Designing a minibinder for an Mth938-like domain

The target is an Mth938-like domain-containing protein from Algihabitans, possibly just one domain of it.

Target sequence: MKDADVTPSLPEGRHLVEGYGPGRFTVAGQLHEGAILLTANEVAPWVVASLDDVTLESLAFILEKTPPYEVLLIGTGAKSALLPKALRSAIRERGPVPECMGTGAAARTFNLLQTEGRRVAAALVTV

The starting design is an 82-residue minibinder: QEKDFDRFLLLQLDKEGGKTRYLSFDDSTGNKLDAYLYEYNSKDGSIKEEYIGSASKPEDIEKLKKYLNPKNKKALEEFLKQ

Folding the sequences together gives this model.
Amino acid sequence: MKDADVTPSLPEGRHLVEGYGPGRFTVAGQLHEGAILLTANEVAPWVVASLDDVTLESLAFILEKTPPYEVLLIGTGAKSALLPKALRSAIRERGPVPECMGTGAAARTFNLLQTEGRRVAAALVTV
Amino acid sequence: QEKDFDRFLLLQLDKEGGKTRYLSFDDSTGNKLDAYLYEYNSKDGSIKEEYIGSASKPEDIEKLKKYLNPKNKKALEEFLKQ
């Protein structure tokens, strides 16, 4: 029986959210200020001030990837919230299932799904 | 400076029959160290999450003991030293 690992090994190039705090994230050893978009191996700024500013265009970095991600995690900040139904439906039409949750939960879920080798992306507002 | 920064620790507990359990800790502001139990089911991709408690509260530590073995307890202790 293999011993439990602190962090399971990942394929080279895959990222984890290493930490987060007010206004920032750490991914791949680098500090990112403001909201972010995450793929398996990329981080980009998500130019939104709040969930009310989210549009399909703001998510293009993720939604244009081929093949589509299976799940798009939406980190909604310190408290759980939902994107409008019309927007969630529009995201789903592009392929990914959108899942809204607080940013801490989204980061934890992203890391777990990355560890399990799932095709997951995330769009996270800061706490 | 680094104390304002939440950190994550993810510990794999077991893997059996296509199900994998994880214990996840958030080292949030104020050293709350919230603990979550996750079960991932590889057959349908589902995730179950349960909040266990805070490792910083004595009453919640008793809830966590059933998930800790010598190896993952050592991993948690090492994480807290950082």

The binder's first strand lies along a target strand, pairing backbones at target Y20. Its other strands cover a target helix bearing R108, L112 and E116, while its second helix meets the target's N-terminal loop. All structures and outcomes here are computed, with a predicted interface score standing in for experiment. Each trial makes replacements in the working design, the best so far, and is compared with it.

1. Problem: Binder Y38, in the third strand, hydrogen-bonds to target R108 and rests against it and L112. What does Y38R do?

Solution: The replacement is computed to be unfavorable, and no reliable pose emerges. Arginine probably brings repulsion beside target R108 while giving up the ring's packing.

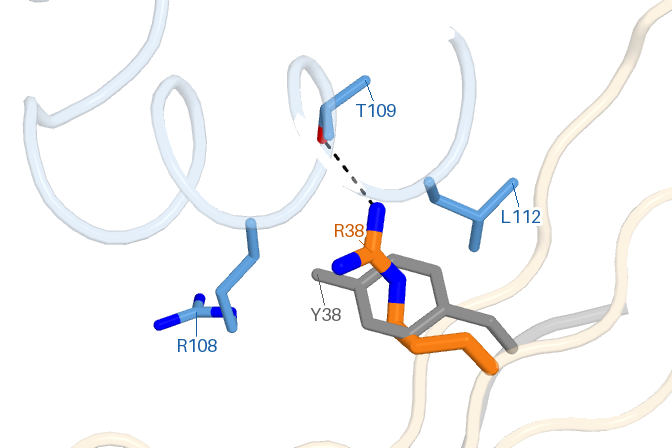
Y38R near target R108, T109 and L112, with the old side chain gray, the new one orange and target residues blue. Each close-up shows one of several predicted models, with close polar atoms joined by dashes; only those that persist from model to model count as bonds in the text.

2. Problem: Binder Y36 leans on target R108, and binder E49 forms a salt bridge with it. How does Y36F/E49D fare?

Solution: The score is about level. Phenylalanine keeps the packing, while the shorter aspartate loses steady contact, suggesting that this salt bridge is dispensable here.

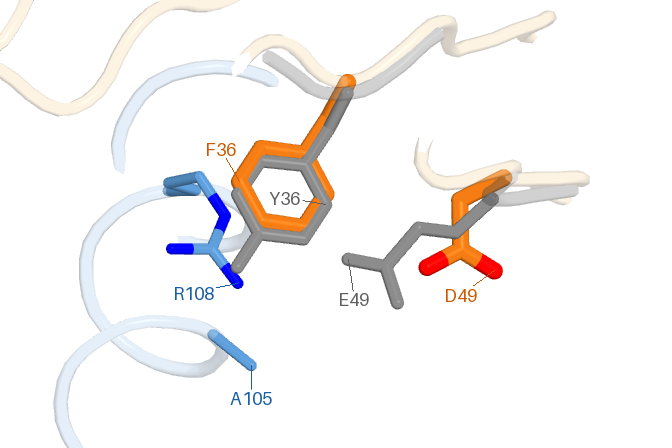
Y36F/E49D near target A105 and R108.

3. Problem: Binder F8 nestles among target V17, G19, Y20, A107 and R108, and binder I47 meets target L112 and L113. What follows from F8Y/I47T?

Solution: The variant is a poorer predicted binder, with an uncertain pose. Both replacements put hydroxyls against largely nonpolar surfaces, and either could be responsible.

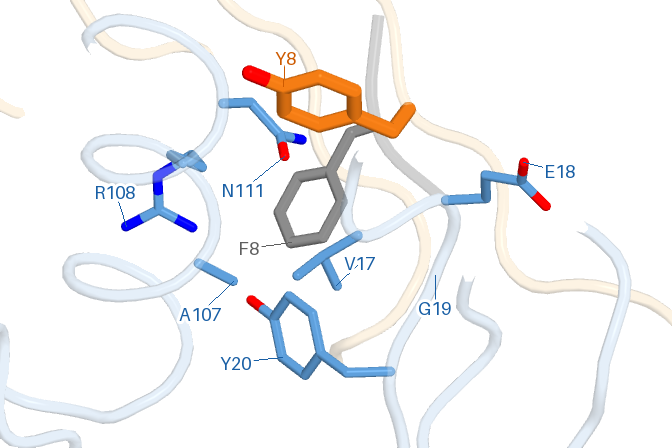
F8Y among target V17, G19, Y20, A107 and R108.

4. Problem: Binder Q1 grazes target R24. What about Q1E?

Solution: Predicted binding hardly changes. The glutamate finds no lasting partner, perhaps because the chain end is mobile, though binder F5 gains contact with target R24.

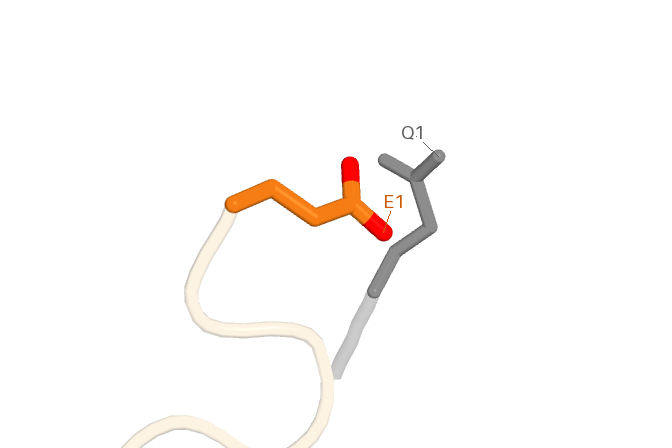
Q1E, with the old binder laid onto the new pose and no target residue near enough to draw.

5. Problem: Binder L9 touches target V6, and binder K71 touches target A4. What does L9A/K71M do?

Solution: It is computed to be neutral. Alanine still reaches target V6, methionine has no steady contact, and binder G45 loses its backbone hydrogen bond to target R118. The lost contacts seem to matter little.

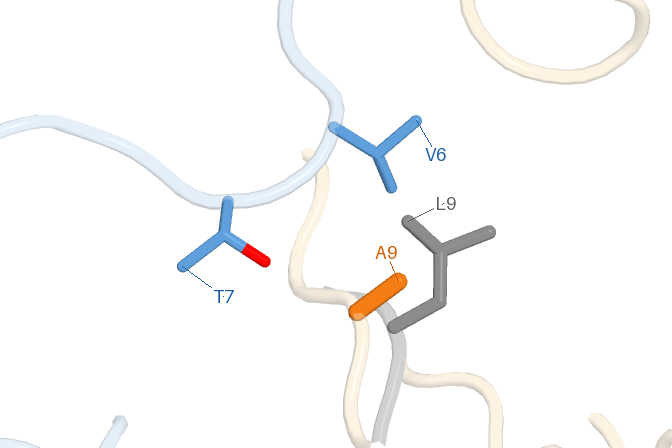
L9A beside target V6 and T7.

6. Problem: Binder D6 pairs backbones with target Y20, also packing against it and making another hydrogen bond. Binder Y36 lies on target R108. How does D6E/Y36M compare?

Solution: The designs score about alike. Glutamate preserves the aspartate's interactions, while methionine lets go of target R108, so a ring at binder position 36 appears optional.

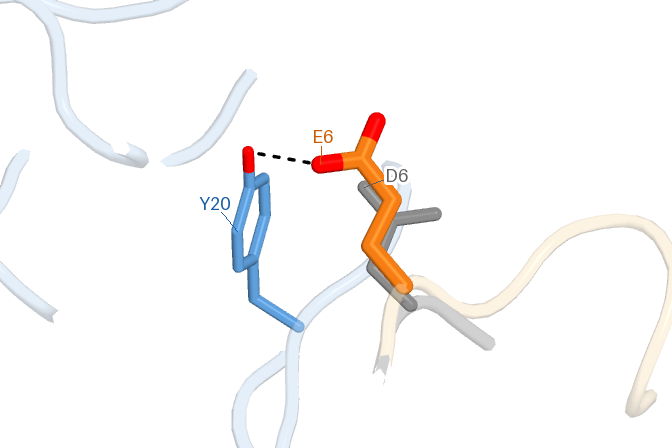
D6E beside target Y20.

7. Problem: Binder Q12, in the first strand, brushes target P8. What happens with Q12R?

Solution: The prediction barely moves. Arginine only skims target A4, D5 and T115, apparently too lightly to count.

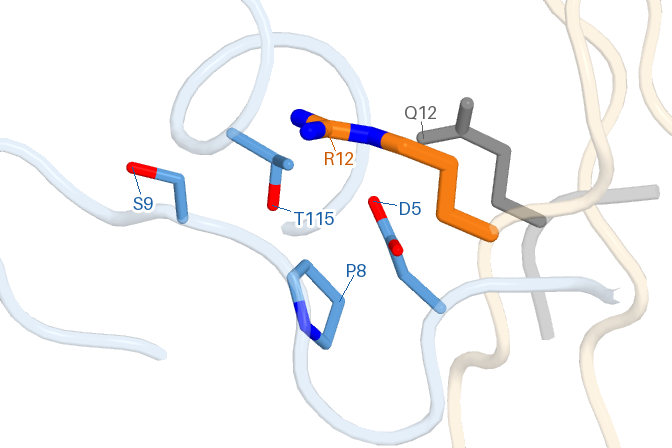
Q12R near target D5, P8, S9 and T115.

8. Problem: Binder I47 sits against target L112 and L113, and binder A75 against target V6. What comes of I47M/A75I?

Solution: The pair is even by the score. Methionine shifts to target T109 and L112, plausibly trading one nonpolar contact for another, and the new isoleucine just grazes target D5.

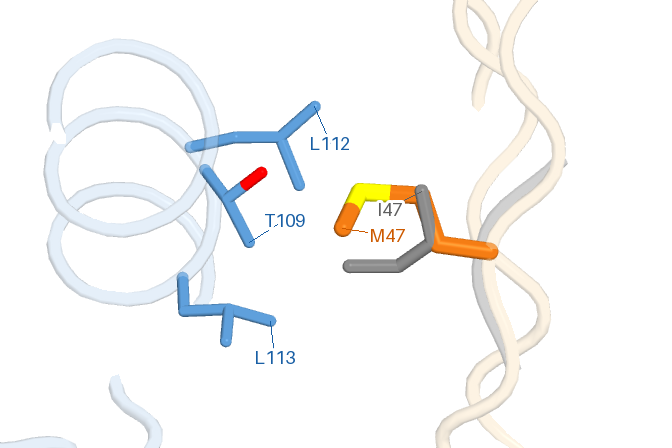
I47M beside target T109, L112 and L113.

9. Problem: Binder D6 holds target Y20, and the backbone of binder G45, in the fourth strand, hydrogen-bonds to target R118. What does D6Y/G45F do?

Solution: This is a far better predicted binder and becomes the working design. Tyrosine keeps the backbone pairing and packing at target Y20 but drops the extra hydrogen bond. Phenylalanine lies against target R118 in place of glycine's bond. Binder F5 also gains target R24, and binder Y22 gains target P8. Broader packing may help, but neither replacement can be credited alone.

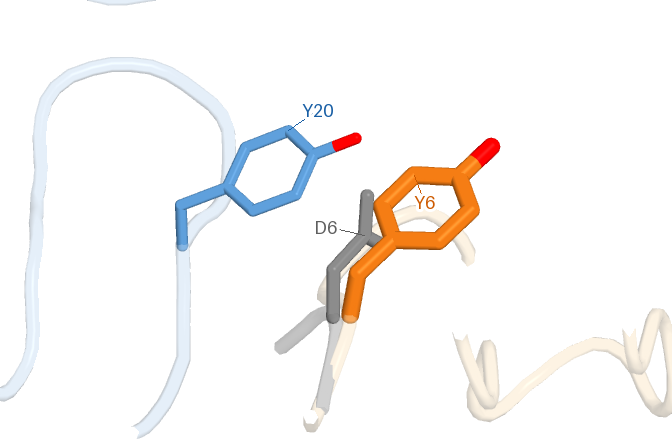
D6Y beside target Y20.

10. Problem: Binder E2 lightly touches target R24, and binder Y36 rests on target R108. How does E2R/Y36W fare?

Solution: It is inferior by the score. The new arginine has no steady contact. Tryptophan still meets target R108, but binder D26 stops packing there. The larger ring may crowd the site, or the added positive charge may be unwelcome near target R24.

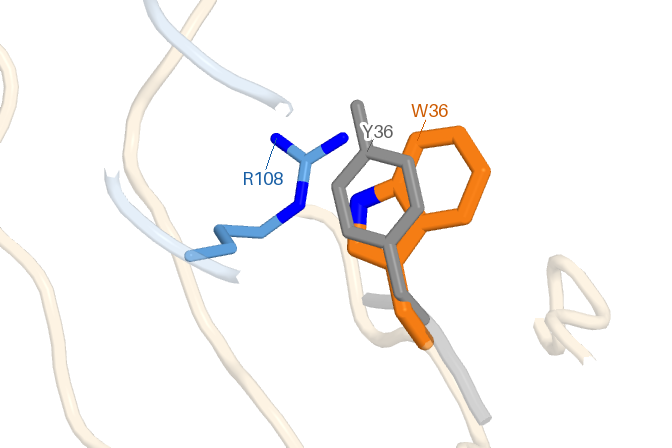
Y36W beside target R108.

11. Problem: Binder T20, in the second strand, skims target E116, and binder E49 pairs with target R108. What follows from T20R/E49I?

Solution: The change is computed to be strongly unfavorable, leaving no trustworthy pose. Since trial 2 tolerated losing the salt bridge, the cause may instead be arginine's bulk or the loss of negative charge near target R108.

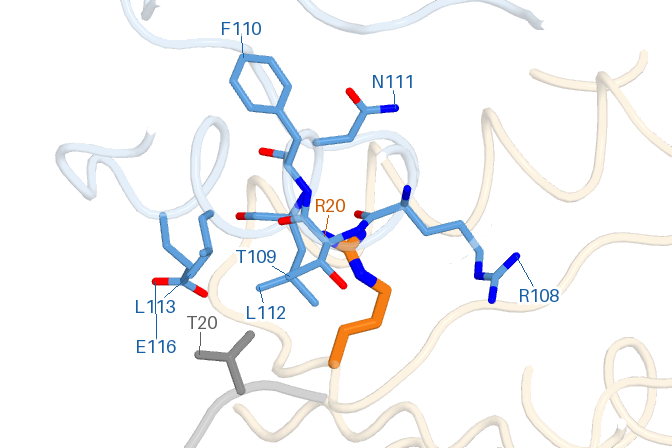
T20R, with the variant laid onto the earlier design's pose, near target residues including L112, L113 and E116.

12. Problem: Binder L11 contacts target V6, and binder I47 now contacts only target L113. What does L11M/I47V do?

Solution: The result is a much poorer predicted binder. Valine reaches target L112 and L113, but methionine leaves target V6 and merely brushes T7. Binder L10 loses target P8, while binder F5 gains target T26. A looser hold on the target's N-terminal loop is possible, though these shifts hardly explain so large a drop.

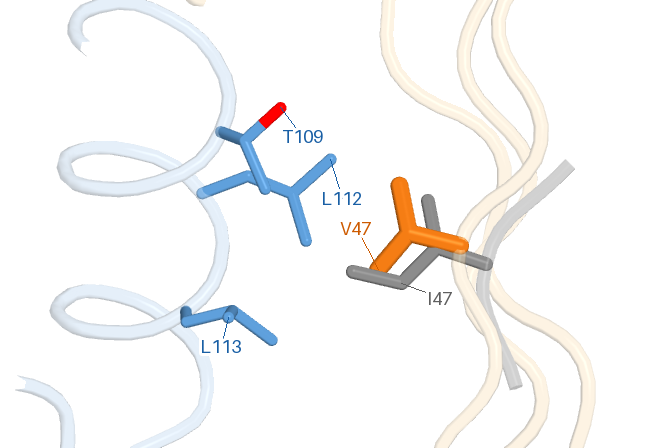
I47V beside target T109, L112 and L113.

13. Problem: Binder F8 fills the space between the target's strand and helix, and now pairs backbones with target E18. What happens with F8I?

Solution: The variant is far superior by the score and becomes the working design. Isoleucine keeps the pairing and packs against target V17, E18, Y20 and A107, releasing G19 and R108. Binder D26 now touches and hydrogen-bonds to target Y20. A smaller, beta-branched side chain suits a strand and probably lets the surfaces settle together.

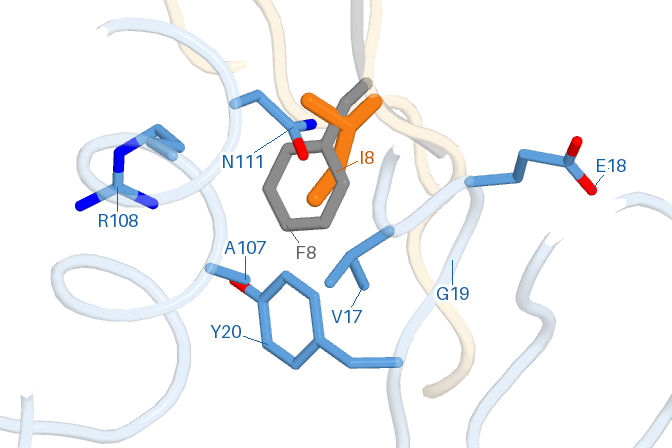
F8I among target V17, E18, G19, Y20, A107 and R108.

14. Problem: Binder L11 still lies against target V6. How does L11V compare?

Solution: Predicted binding is much the same. Valine only just reaches target V6, so close packing here seems unnecessary.

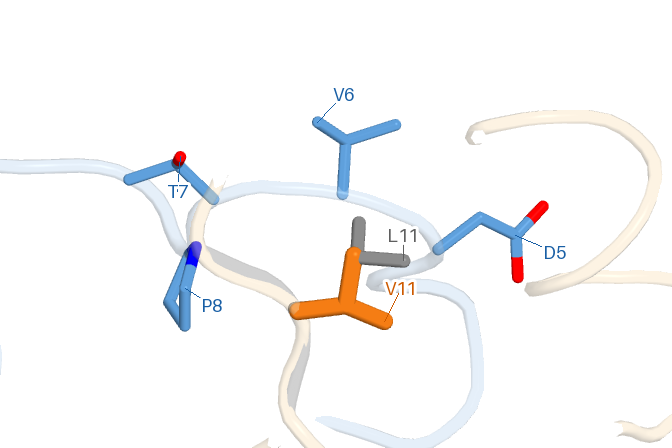
L11V near target D5, V6, T7 and P8.

15. Problem: Binder L10 packs against target P8 and N111, and binder N72, in the second helix, against target V6. What comes of L10N/N72F?

Solution: The pair is computed to be unfavorable. Asparagine makes only glancing contacts, and phenylalanine moves to target A4. Binder Q12 loses its backbone bond to target V6, binder Y22 loses target P8, and binder I8 trades packing on target E18 for R108. Either replacement may unsettle the target's loop.

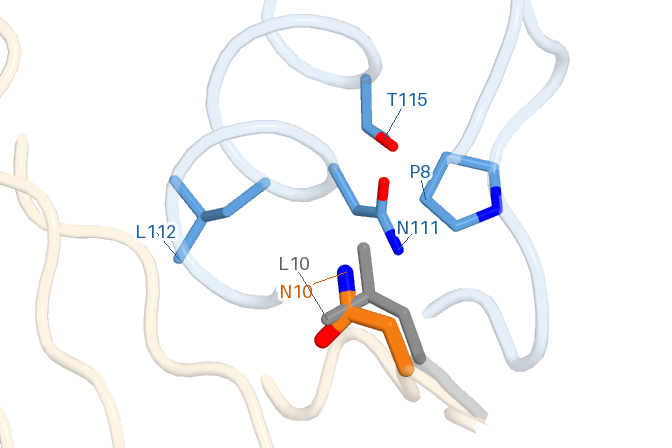
L10N near target P8, N111, L112 and T115.

16. Problem: Binder E2 grazes target R24, while binder S42, in a loop, has no steady contact. What does E2P/S42A do?

Solution: The score holds about steady. Proline settles against target R24 and alanine stays clear of the target, suggesting that both positions are peripheral.

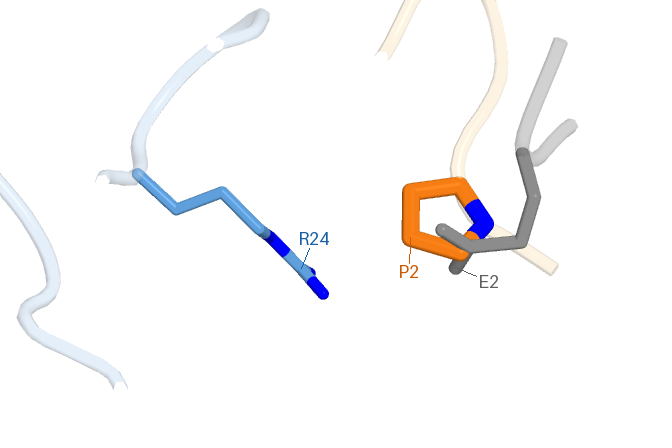
E2P beside target R24.

17. Problem: Binder Y22 hydrogen-bonds to target E116 and covers target P8, L112, T115 and E116. Binder Y38 holds target R108 and L112. How does Y22H/Y38D fare?

Solution: It is markedly inferior by the score. Both new residues keep only target L112, and both hydrogen bonds vanish. Binder T20 gains target E116, but binder Q12 and N72 release target V6, and binder I8 stops packing on target E18. Smaller, more polar side chains probably cannot cover the helix as the tyrosines do.

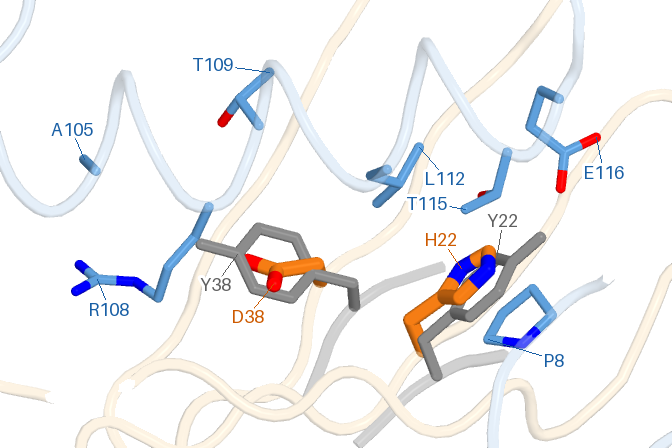
Y22H/Y38D near target P8, R108, L112, T115 and E116.

18. Problem: Binder Y6 lies along target Y20, and binder F45 against target R118. What follows from Y6K/F45A?

Solution: The pair is computed to be neutral. Lysine retains the backbone pairing and packing, alanine scarcely reaches target R118, and binder I8 loses target A107. Neither ring seems essential at this stage, so aromatic packing alone is a doubtful explanation for trial 9.

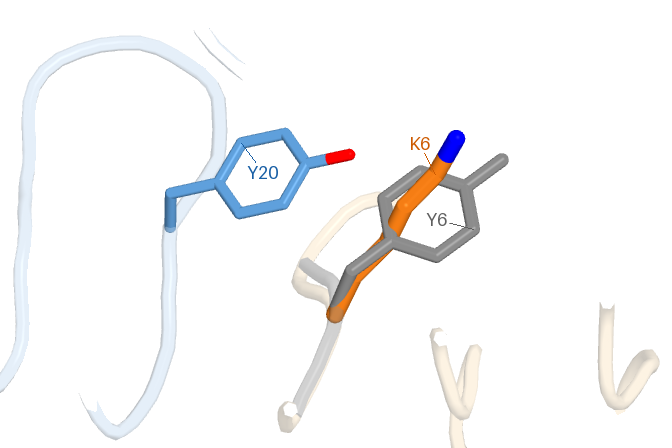
Y6K beside target Y20.

19. Problem: Binder Q12 makes a backbone hydrogen bond with target V6. What happens with Q12K?

Solution: The variant is a comparable predicted binder. The bond survives, presumably because it needs no particular side chain, although binder Y22 loses target P8.

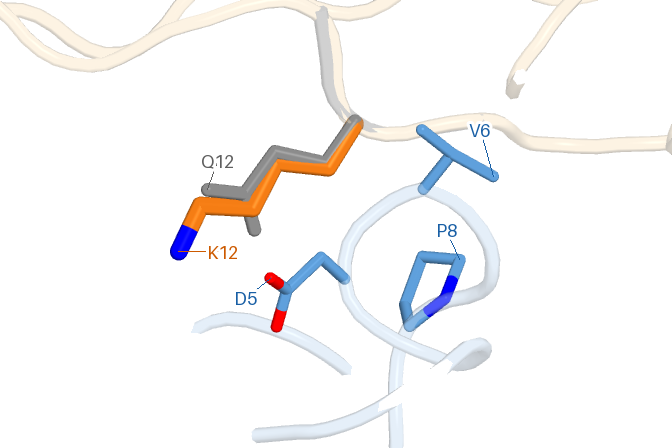
Q12K near target D5, V6 and P8.

The best design overall comes from trial 13 and carries D6Y/F8I/G45F. It is a far better predicted binder than the start, with a confidently modelled interface.

Final sequence: QEKDFYRILLLQLDKEGGKTRYLSFDDSTGNKLDAYLYEYNSKDFSIKEEYIGSASKPEDIEKLKKYLNPKNKKALEEFLKQ

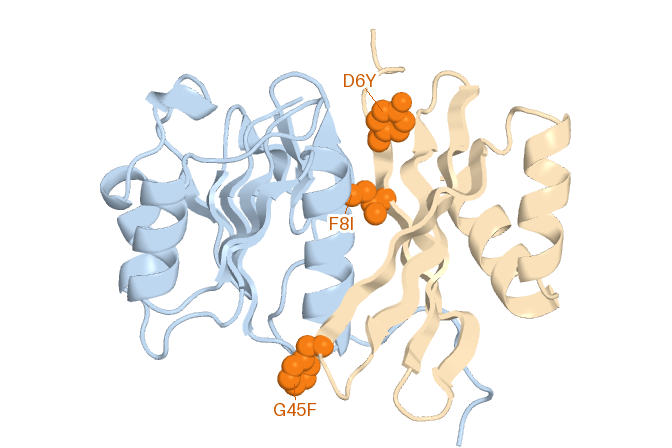
The final complex, with the target pale blue, the binder pale orange and side chains that differ from the start as orange spheres.

The predictions favor a binder whose first strand pairs backbones with target Y20, E18 and V6. The clearest side-chain preference is isoleucine over phenylalanine at binder position 8, between the target's strand and helix. Binder positions 6 and 12 accept varied side chains, and position 45 can be small or aromatic.

Across the target helix, the predictions favor keeping binder Y22 and Y38, whose rings cover target L112 while hydrogen-bonding to target E116 and R108. Binder D26 and E49 supply negative charge beside target R108, and nonpolar residues at binder positions 10 and 47 meet target P8 and L113. Binder F5 and Y40 also make broad contacts but go untested.

Arginine at binder position 38 is disfavored on its own. The other losses come from pairs, so blame is less certain, but they argue against shrinking both tyrosines, making binder positions 8, 10 or 47 more polar, or adding bulk at 20 or 36. Even the conservative L11M/I47V is computed to be costly.